Notes on a Small Helical Binder and Its Target Surface

The target is a DUF402 domain-containing protein, and the binder is a 72-residue minibinder. Every structure and outcome here is a computed prediction, not a laboratory measurement.

Target sequence: MNKLLTSKIEIIERKIRYNSTIVDHNCLLLEKQSQSIVLFHEVQYSFTMTANDTKLTIPKGSYTIAYYWRDRPYNLYVWRDIKGKYLGSYFNIVKNTQIKDEVVSFEDLIIDIMVLPNGEYFILDEDELPEPLGNFEGGYVKKALYELKEIIQKELPPIVLETARVRRK

Starting design: QEEIDEEADEDREAYIADLEPFIEWLLRNGYNRRIRAEAEKVLAALATTSFSAREIDRLIDELIDAYRRYAQ

Here is the predicted structure of the unmutated complex.
């Protein structure tokens, strides 16, 4: 069953960057629970992420299935191309996730994790930290990274499999 | 007659074609024998033309359930 066809409810994703600038994206609501929410949006322009010698390109027309939790130090994007092919996953390290009626907001803590379809992952933007990772945010980000290693192995696969059922329309 | 919606048929074929490399990755990670057994069932179904998308979806549900039960 195509979950996107049953929802027209719009929710704003609000990212508060570490420099305090705000980025809003219009999304569609796919699922909402007391402590979590799942949103959908279409990728409007092609972009490429690079980690060392590895590149991941997300073409225009791809879609994002985005997962947010009130009580976790991360959120999760799963990307699929226009044909439904799994392109990869992306964890943002965050704090203060708030799920409200029309807005999901969070404070971005610079560090992101890119996960390839083969399970290989890369920590992004470590060079942008204002201090060493072990001290940054009192060690909160380092702790979150530690937890994510297990999440990638144990929780990410069934999530990726579930996104295979979400279609654009 | 067995008229299949061409749009749904194309979506199913794209969905099926994408799953095999991902399931192979799950098998190579050697996580838990119960999870691997369910992943092997999905991979085997993908290798034949006799399984419908709905039947493959059911096998995927069992694989997801295995993760929830045994990935601790």
């Amino acid at each position: 069953m195509n979950k996107l066809l049953t929802s027209k409810i719009e929710i704003i994703e609000r990212k508060i960057r570490y420099n305090s600038t705000i980025v809003d994206h219009n999304c569609l609501l796919l699922e909402k629970q007391s402590q979590s929410i799942v949103l959908f949006h279409e990728v409007q322009y092609s972009f490429t992420m690079t980690a060392n010698d590895t590149k991941l390109t997300i073409p225009k027309g791809s879609y994002t299935i985005a997962y947010y939790w009130r009580d976790r130090p991360y959120n999760l994007y799963v990307w699929r191309d226009i044909k439904g092919k799994y392109l990869g996953s992306y964890f943002n390290i965050v704090k203060n996730t708030q799920i409200k009626d029309e807005v999901v907001s969070f404070e971005d803590l610079i560090i992101d994790i890119m996960v390839l379809p083969n399970g290989e992952y890369f920590i992004l933007d470590e060079d942008e930290l204002p201090e060493p990772l072990g001290n940054f945010e009192g060690g909160y980000v380092k702790k979150a990274l530690y937890e994510l290693k297990e999440i990638i192995q144990k929780e990410l696969p069934p999530i990726v499999l579930e996104t295979a059922r979400v279609r654009r329309k | 007659q067995e008229e299949i919606d061409e749009e749904a048929d194309e979506d199913r074929e794209a969905y099926i074609a994408d799953l095999e490399p991902f399931i192979e990755w799950l098998l190579r990670n050697g996580y838990n024998r119960r999870i691997r057994a369910e992943a092997e069932k999905v991979l085997a179904a993908l290798a034949t033309t006799s399984f419908s998308a709905r039947e493959i979806d059911r096998l995927i549900d069992e694989l997801i359930d295995a993760y929830r039960r045994y990935a601790q």

The starting design lays its first and third helices against the target. The surface they meet is mainly the target's late helix, from about Ile152 to Arg165, with nearby loops around Lys83 to Tyr86 and Pro117 to Asn118. Three kinds of contact recur. Nonpolar and aromatic binder residues (Phe22, Trp25, Ile64, Tyr67) cover target Pro157, Pro158, Val160 and Leu161. Acidic binder residues (Asp11, Asp18, Asp61) pair with target arginines. At the edge, binder Tyr31 lies over target Gln153 and Lys154. Each mutant below is compared with the working design, the best version so far, and replaces it only if predicted to be better. Before reading each outcome, try to guess it.

1. The first mutant has two swaps, phenylalanine 22 to tryptophan and tyrosine 67 to tryptophan. Phe22, on helix 1, packs against target Tyr86, Pro157, Val160 and Leu161; Tyr67, on helix 3, covers Pro157 and Pro158. The mutant is predicted to bind worse, and the working design stays. The model does not place either tryptophan reliably enough to read its contacts. Tryptophan is bulkier than both old side chains, so crowding is possible, but the two swaps cannot be separated.

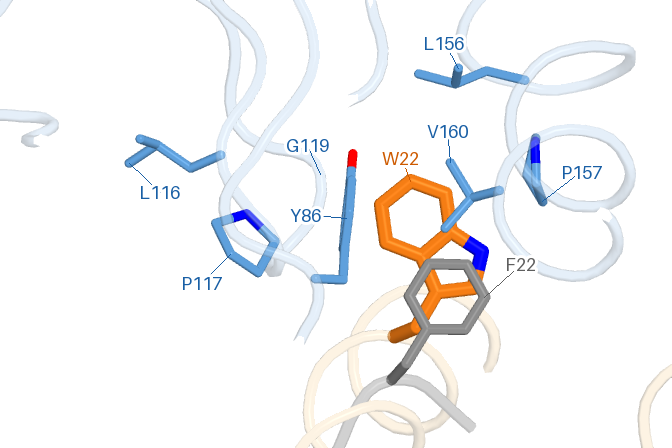
Close-up of phenylalanine 22 to tryptophan, with the old side chain in gray, the new one in orange and target residues, including Tyr86, Pro157 and Val160, in blue. Only one of the repeated predictions is pictured each time, with dashes for its possible hydrogen bonds; the text follows the consensus of the predictions, so the two can differ.

2. Here the single swap is aspartate 61 to glutamate. Asp61, on helix 3, forms a salt bridge with target Arg165. The swap is predicted to be damaging, and the working design is kept. Glutamate carries the same charge on a longer side chain, so charge alone does not account for the result. With the new pose uncertain, the contacts offer no explanation.

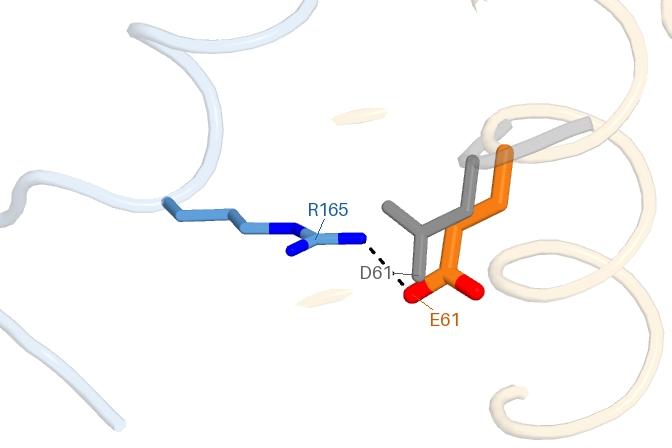
Close-up of aspartate 61 to glutamate, with target Arg165.

3. Two helix 3 swaps come together: aspartate 57 to glutamate and tyrosine 67 to valine. Asp57 uses its backbone to hydrogen-bond with target Arg165, while Tyr67 packs on Pro157 and Pro158. This mutant is predicted to bind far worse and is set aside. Neither new residue has a dependable modelled position. Valine lacks tyrosine's aromatic ring, which may matter beside two prolines, though the glutamate could share the blame.

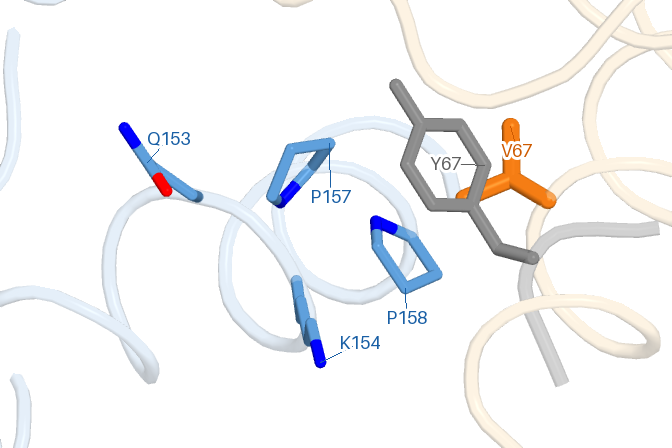
Close-up of tyrosine 67 to valine, with target Gln153, Lys154, Pro157 and Pro158.

4. The swap is tryptophan 25 to histidine, on helix 1. Trp25 packs on target Asn118, Gly119 and Pro157. It is predicted to be advantageous, and histidine 25 joins the working design. His25 still packs on Asn118 and Gly119, gives up Pro157, and hydrogen-bonds through its side chain to the backbone of Asn118. Elsewhere, Asp11 loses its salt bridge with Arg167 and Gln72 its backbone bond to Lys154. A likely reason for the gain is that a smaller, more polar ring suits this loop, where backbone is within reach.

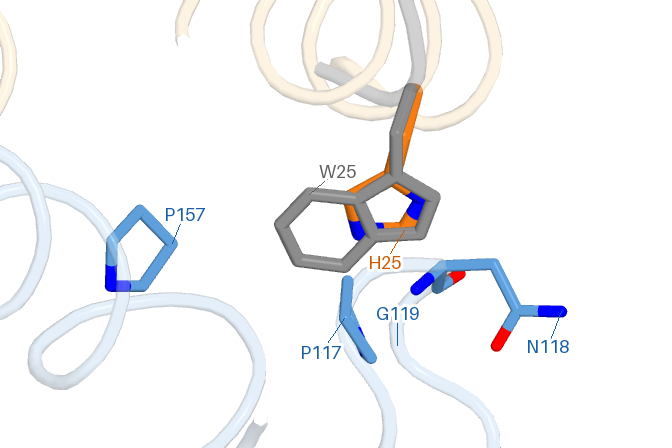
Close-up of tryptophan 25 to histidine, with target Pro117, Asn118, Gly119 and Pro157.

5. Tyrosine 67 returns, this time changed alone, to serine. In the current working design Tyr67 packs on target Lys154, Pro157 and Pro158. The swap is predicted to be highly damaging, and tyrosine stays. The model gives no trustworthy placement for Ser67. Serine is much smaller and has no ring, so lost coverage of this nonpolar patch is a reasonable inference for this version of the design.

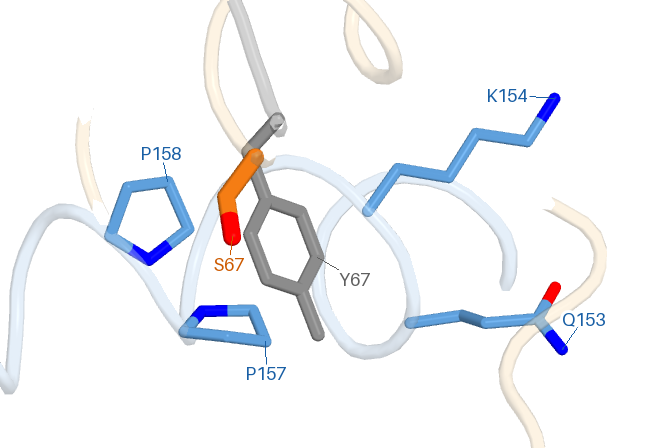
Close-up of tyrosine 67 to serine, with target Gln153, Lys154, Pro157 and Pro158.

6. This mutant combines alanine 17 to aspartate, on helix 1, with tyrosine 31 to phenylalanine, in the loop after it. Ala17 has no lasting contact with the target; Tyr31 packs on Gln153 and Lys154. The pair is predicted to be advantageous, and both swaps are carried forward. Phe31 keeps the same two neighbors, Asp17 still touches nothing, and Asp57 gains a salt bridge with Arg165. Perhaps position 31 needs the ring but not the hydroxyl, though the pair does not show which swap helps.

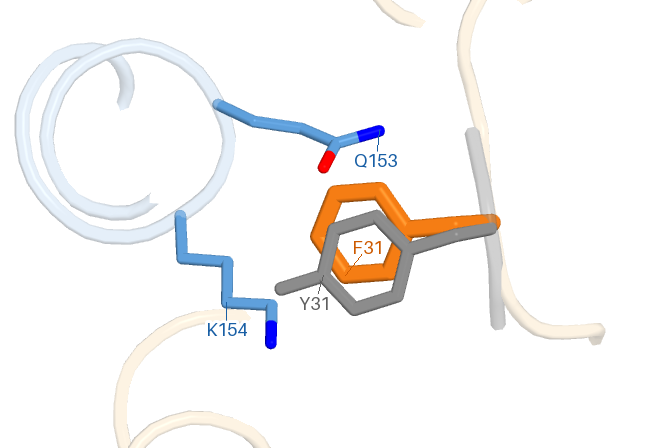
Close-up of tyrosine 31 to phenylalanine, with target Gln153 and Lys154.

7. Two neighbors at the end of helix 1 change: arginine 28 to asparagine and asparagine 29 to tyrosine. Arg28 has no lasting target contact, and Asn29 only grazes Gln153. Together they are predicted to bind worse, so neither is kept. Asn28 also makes no lasting contact, and Tyr29 merely brushes Asn118. Phe31 loses its packing on Gln153 and Lys154, which is a possible cause but not a proven one.

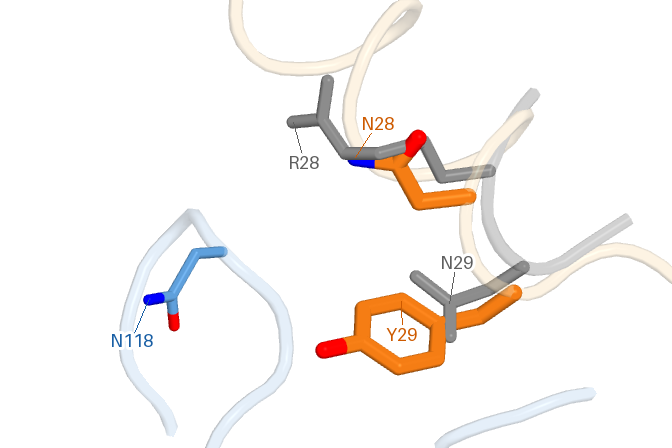
Close-up of arginine 28 to asparagine and asparagine 29 to tyrosine, with target Asn118.

8. Both swaps lie on helix 1: glutamate 13 to arginine and proline 21 to alanine. Neither old residue holds a lasting contact with the target. The mutant is predicted to bind better and becomes the working design. The new residues make no lasting contact either. Around them, Asp11 gains a salt bridge with Lys83 and Tyr15 packs on Ala164, while His25 leaves Gly119 and Phe31 loses Gln153 and Lys154. The same Phe31 loss accompanied a worse prediction in the previous mutant, so it is not decisive by itself. These contacts do not settle why the pair helps.

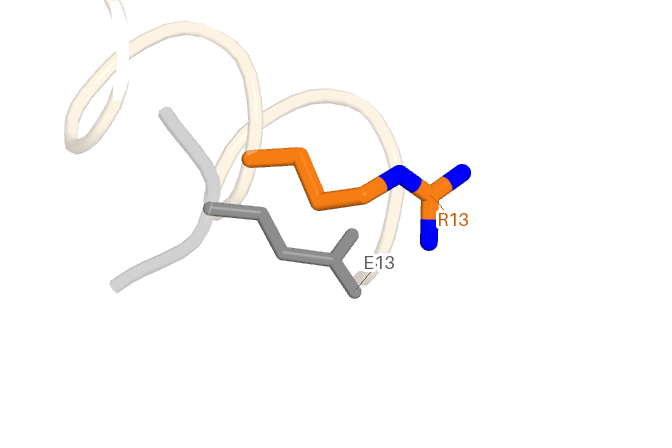
Close-up of glutamate 13 to arginine, with no target residue close enough to be drawn.

9. Now phenylalanine 22 becomes leucine and tyrosine 67 becomes tryptophan. Phe22 packs on Tyr86, Pro157, Val160 and Leu161, and Tyr67 on Pro157 and Pro158. The result is predicted to bind far worse, and the working design is unchanged. Leu22 reaches only Val160 and Leu161. Trp67 keeps both prolines and adds a side-chain hydrogen bond to the backbone of Lys154; Asp11 loses its salt bridge with Lys83. The smaller, non-aromatic leucine is one plausible weakness, but the tryptophan cannot be cleared.

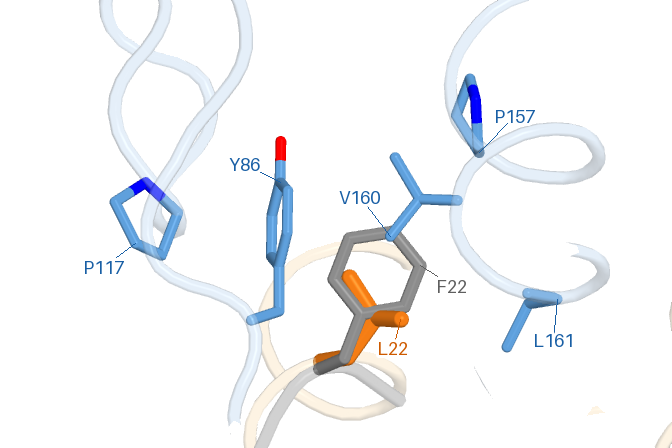
Close-up of phenylalanine 22 to leucine, with target Tyr86, Pro117, Pro157, Val160 and Leu161.

10. A single swap takes aspartate 18 to threonine. Asp18, on helix 1, forms a salt bridge with target Arg80, packs on Lys85 and hydrogen-bonds through its side chain to the backbone of Tyr86. The swap is predicted to be damaging, and aspartate remains. Thr18 hydrogen-bonds to Arg80 and packs on Val160, Leu161 and Ala164, while the whole pose shifts and Phe22 loses Tyr86 and Val160. Threonine is uncharged, so the lost charge pairing with Arg80 is a likely reason.

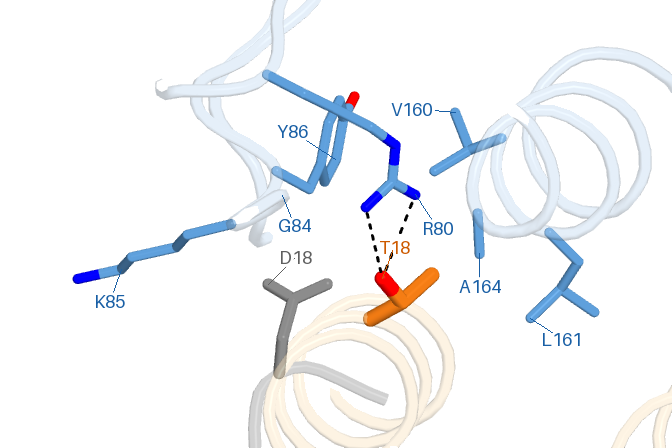
Close-up of aspartate 18 to threonine, with target Arg80, Lys85, Tyr86, Val160 and Leu161 among the residues drawn.

11. Helix 1 changes at two places, aspartate 11 to threonine and alanine 14 to isoleucine. Asp11 has a salt bridge with Lys83; Ala14 has no lasting contact. This mutant is predicted to bind better, and both swaps enter the working design. Thr11 hydrogen-bonds to Arg168, and Ile14 lightly touches Arg80, Lys83, Gly84 and Ala164. The pose shifts: Asp18 now packs on Leu161, Ala21 on Pro117 and Glu24 on Asn118, but Asp18 loses Lys85 and the Tyr86 backbone, and Phe22 loses Tyr86. Isoleucine's larger nonpolar surface may contribute, although the swaps are not separated.

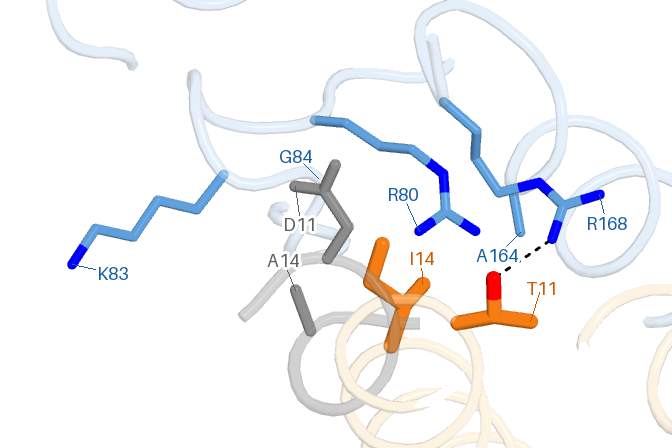
Close-up of aspartate 11 to threonine and alanine 14 to isoleucine, the old binder laid onto the new pose, with target Arg80, Lys83, Gly84, Ala164 and Arg168.

12. Arginine 28 to asparagine is paired with arginine 54 to glutamate, on helix 3. In the shifted pose Arg28 hydrogen-bonds through its side chain to the backbone of Asn118 and packs on Gly119 and Glu120; Arg54 touches nothing lasting. The pair is predicted to be tolerated, with binding about the same, and is not adopted. Asn28 keeps the hydrogen bond but loses the packing, and Glu54 has no lasting contact. The retained polar contact may explain the small effect.

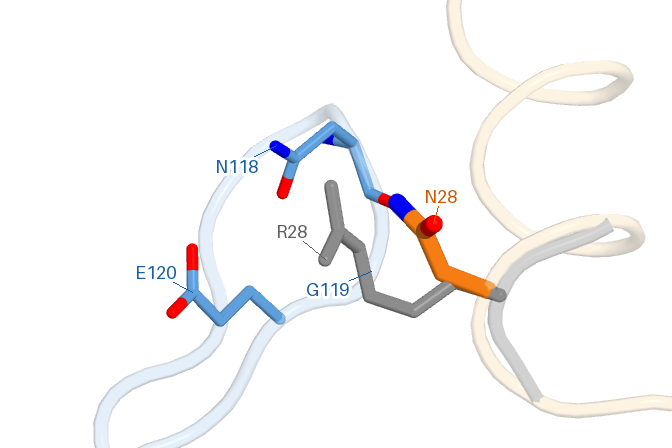
Close-up of arginine 28 to asparagine, with target Asn118, Gly119 and Glu120.

13. Asparagine 29 to tyrosine is joined by tyrosine 67 to threonine. Asn29 hydrogen-bonds through its side chain to the backbone of Gly119 and through its own backbone to Gln153. Tyr67 hydrogen-bonds to the backbone of Gln153 and packs on Lys154, Pro157 and Pro158. The mutant is predicted to be tolerated, no better than the working design, which stands. Tyr29 keeps the Gly119 bond and packs on Gly119, Ile152 and Gln153, whereas Thr67 retains only Pro158. The added packing at 29 may offset the loss at 67, so tyrosine 67 looks less indispensable here than it did earlier.

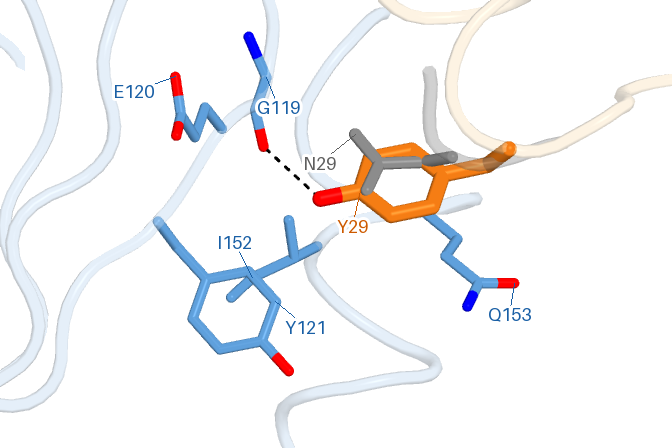
Close-up of asparagine 29 to tyrosine, with target Gly119, Glu120, Tyr121, Ile152 and Gln153.

14. Two loop swaps follow, glycine 30 to alanine and phenylalanine 31 to leucine. Gly30 makes a backbone hydrogen bond to Gln153, and Phe31 packs on Gln153 and Lys154. They are predicted to be damaging together, and both are dropped. Leu31 keeps both neighbors, but Ala30 has no lasting contact, and Thr11 loses its bond to Arg168. The missing bond at 30 and the missing ring at 31 are both candidates.

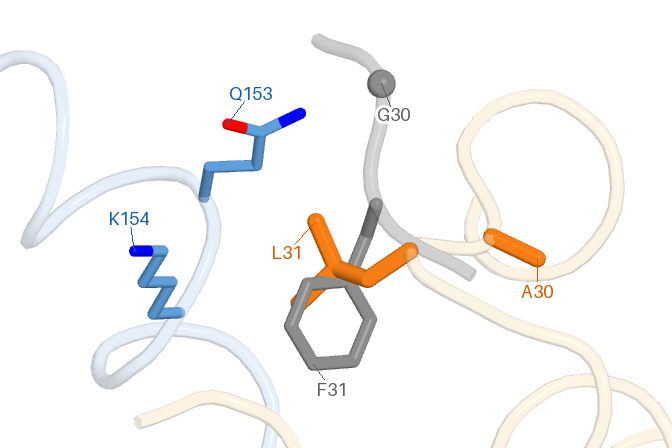
Close-up of glycine 30 to alanine and phenylalanine 31 to leucine, with target Gln153 and Lys154.

15. Aspartate 18 to alanine comes with phenylalanine 31 to methionine. Asp18 pairs with Arg80 and packs on Leu161; Phe31 packs on Gln153 and Lys154. This mutant is predicted to bind far worse, leaving the working design in place. Met31 keeps its neighbors, but Ala18 only skims Arg80, Leu161 and Ala164. Asp57 also loses its salt bridge with Arg168. Loss of the charge at 18 fits the poor outcome, with methionine's part unresolved.

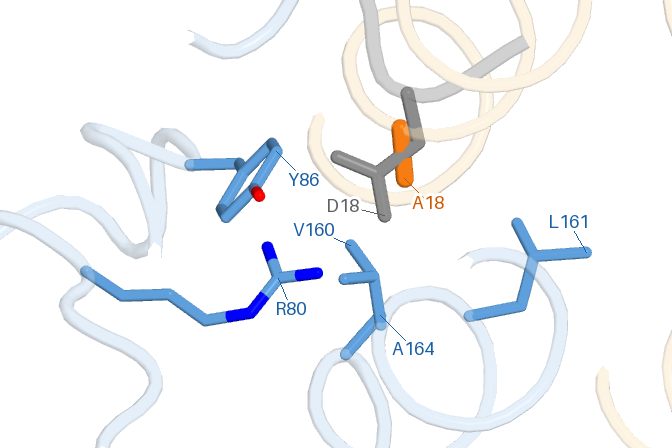
Close-up of aspartate 18 to alanine, with target Arg80, Tyr86, Val160, Leu161 and Ala164.

16. Threonine 11 becomes isoleucine and aspartate 57 becomes threonine. Thr11 hydrogen-bonds to Arg168, while Asp57 forms salt bridges with Arg165 and Arg168 plus a backbone hydrogen bond to Arg165. The pair is predicted to be tolerated, with little change, and is not carried forward. Ile11 lightly touches Arg167, and Thr57 lightly touches Arg165. Several polar contacts vanish at little predicted cost, which suggests that they contribute modestly here.

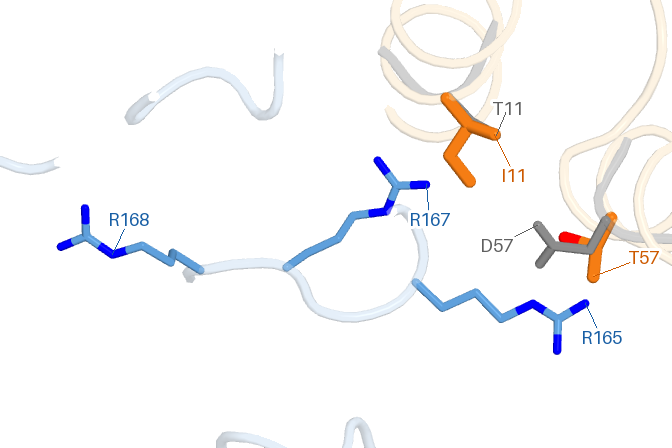
Close-up of threonine 11 to isoleucine and aspartate 57 to threonine, with target Arg165, Arg167 and Arg168.

17. Leucine 27 to lysine, on helix 1, is combined with aspartate 61 to glutamate. Leu27 has no lasting target contact; Asp61 packs on Met1 and forms a salt bridge with Arg165. The mutant is predicted to be tolerated, roughly level with the working design, which is retained. Lys27 makes no lasting contact, and Glu61 only lightly touches Arg165. The same glutamate was predicted to be damaging alone in the starting design, so its effect may depend on the surrounding sequence; the contacts do not say how.

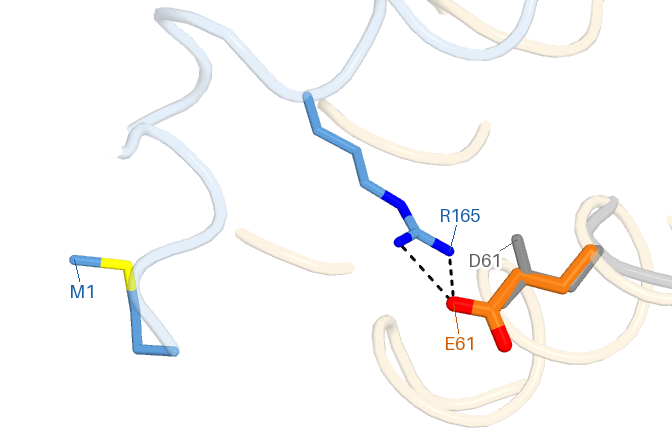
Close-up of aspartate 61 to glutamate, with target Met1 and Arg165.

18. Aspartate 18 to glutamate is paired with isoleucine 64 to valine, on helix 3. Asp18 has its salt bridge with Arg80 and packs on Leu161; Ile64 packs on Pro158 and Leu161. Together they are predicted to be highly damaging, and neither is kept. Glu18 preserves the salt bridge, and Val64 packs on Pro158 and Glu162, but both lose Leu161. The pose shifts too, costing Thr11 its bond to Arg168 and Ala21 its contact with Pro117. Poorer coverage of Leu161 is a plausible reason, with the two swaps inseparable.

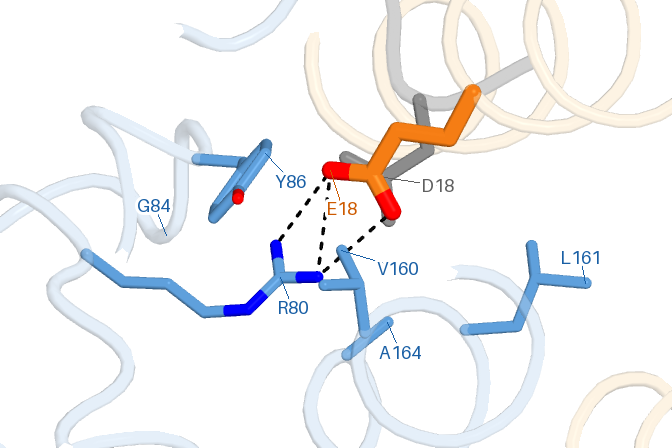
Close-up of aspartate 18 to glutamate, with target Arg80, Gly84, Tyr86, Val160, Leu161 and Ala164.

The best design overall is the working design left by the eleventh mutant. It carries threonine 11, arginine 13, isoleucine 14, aspartate 17, alanine 21, histidine 25 and phenylalanine 31, and is predicted to bind far better than the starting design.

Final design: QEEIDEEADETRRIYIDDLEAFIEHLLRNGFNRRIRAEAEKVLAALATTSFSAREIDRLIDELIDAYRRYAQ

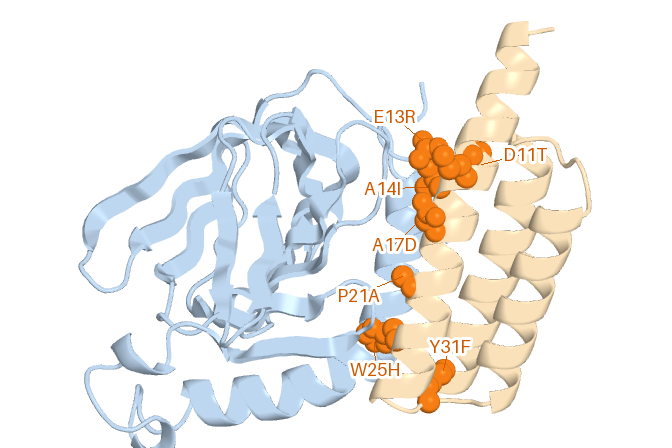
The whole final complex, target in pale blue and binder in pale orange, with the side chains that differ from the starting design as orange spheres.

What does this target want from a binder? The predictions favor a nonpolar center flanked by well-placed polar contacts. Phenylalanine 22 and isoleucine 64 cover Leu161 and its neighboring prolines. Tryptophan or leucine at 22 did poorly, though always alongside tryptophan 67, and valine 64 was tried only with glutamate 18. Tyrosine 67 is favored beside Pro157 and Pro158: serine alone was highly damaging, yet threonine was tolerated alongside tyrosine 29.

Aspartate 18 is the clearest charged position. It faces Arg80 and also packs on Leu161; threonine alone was damaging, and alanine and glutamate each fared badly in pairs. The predictions therefore favor a short acidic side chain here, not just any polar one. Aspartate 61 suits Arg165, but the case against glutamate is mixed. Positions 11 and 57 appear more forgiving.

At the edge, histidine 25 is favored over tryptophan near Asn118 and Gly119, the best-isolated gain of all. An aromatic residue at 31 is favored over Gln153 and Lys154, and glycine 30 is worth keeping for its backbone bond, though the evidence at both comes from paired swaps. Position 28 accepts asparagine. The predictions advise against removing the charge at 18, shrinking the nonpolar center, or assuming that a larger aromatic side chain must be better.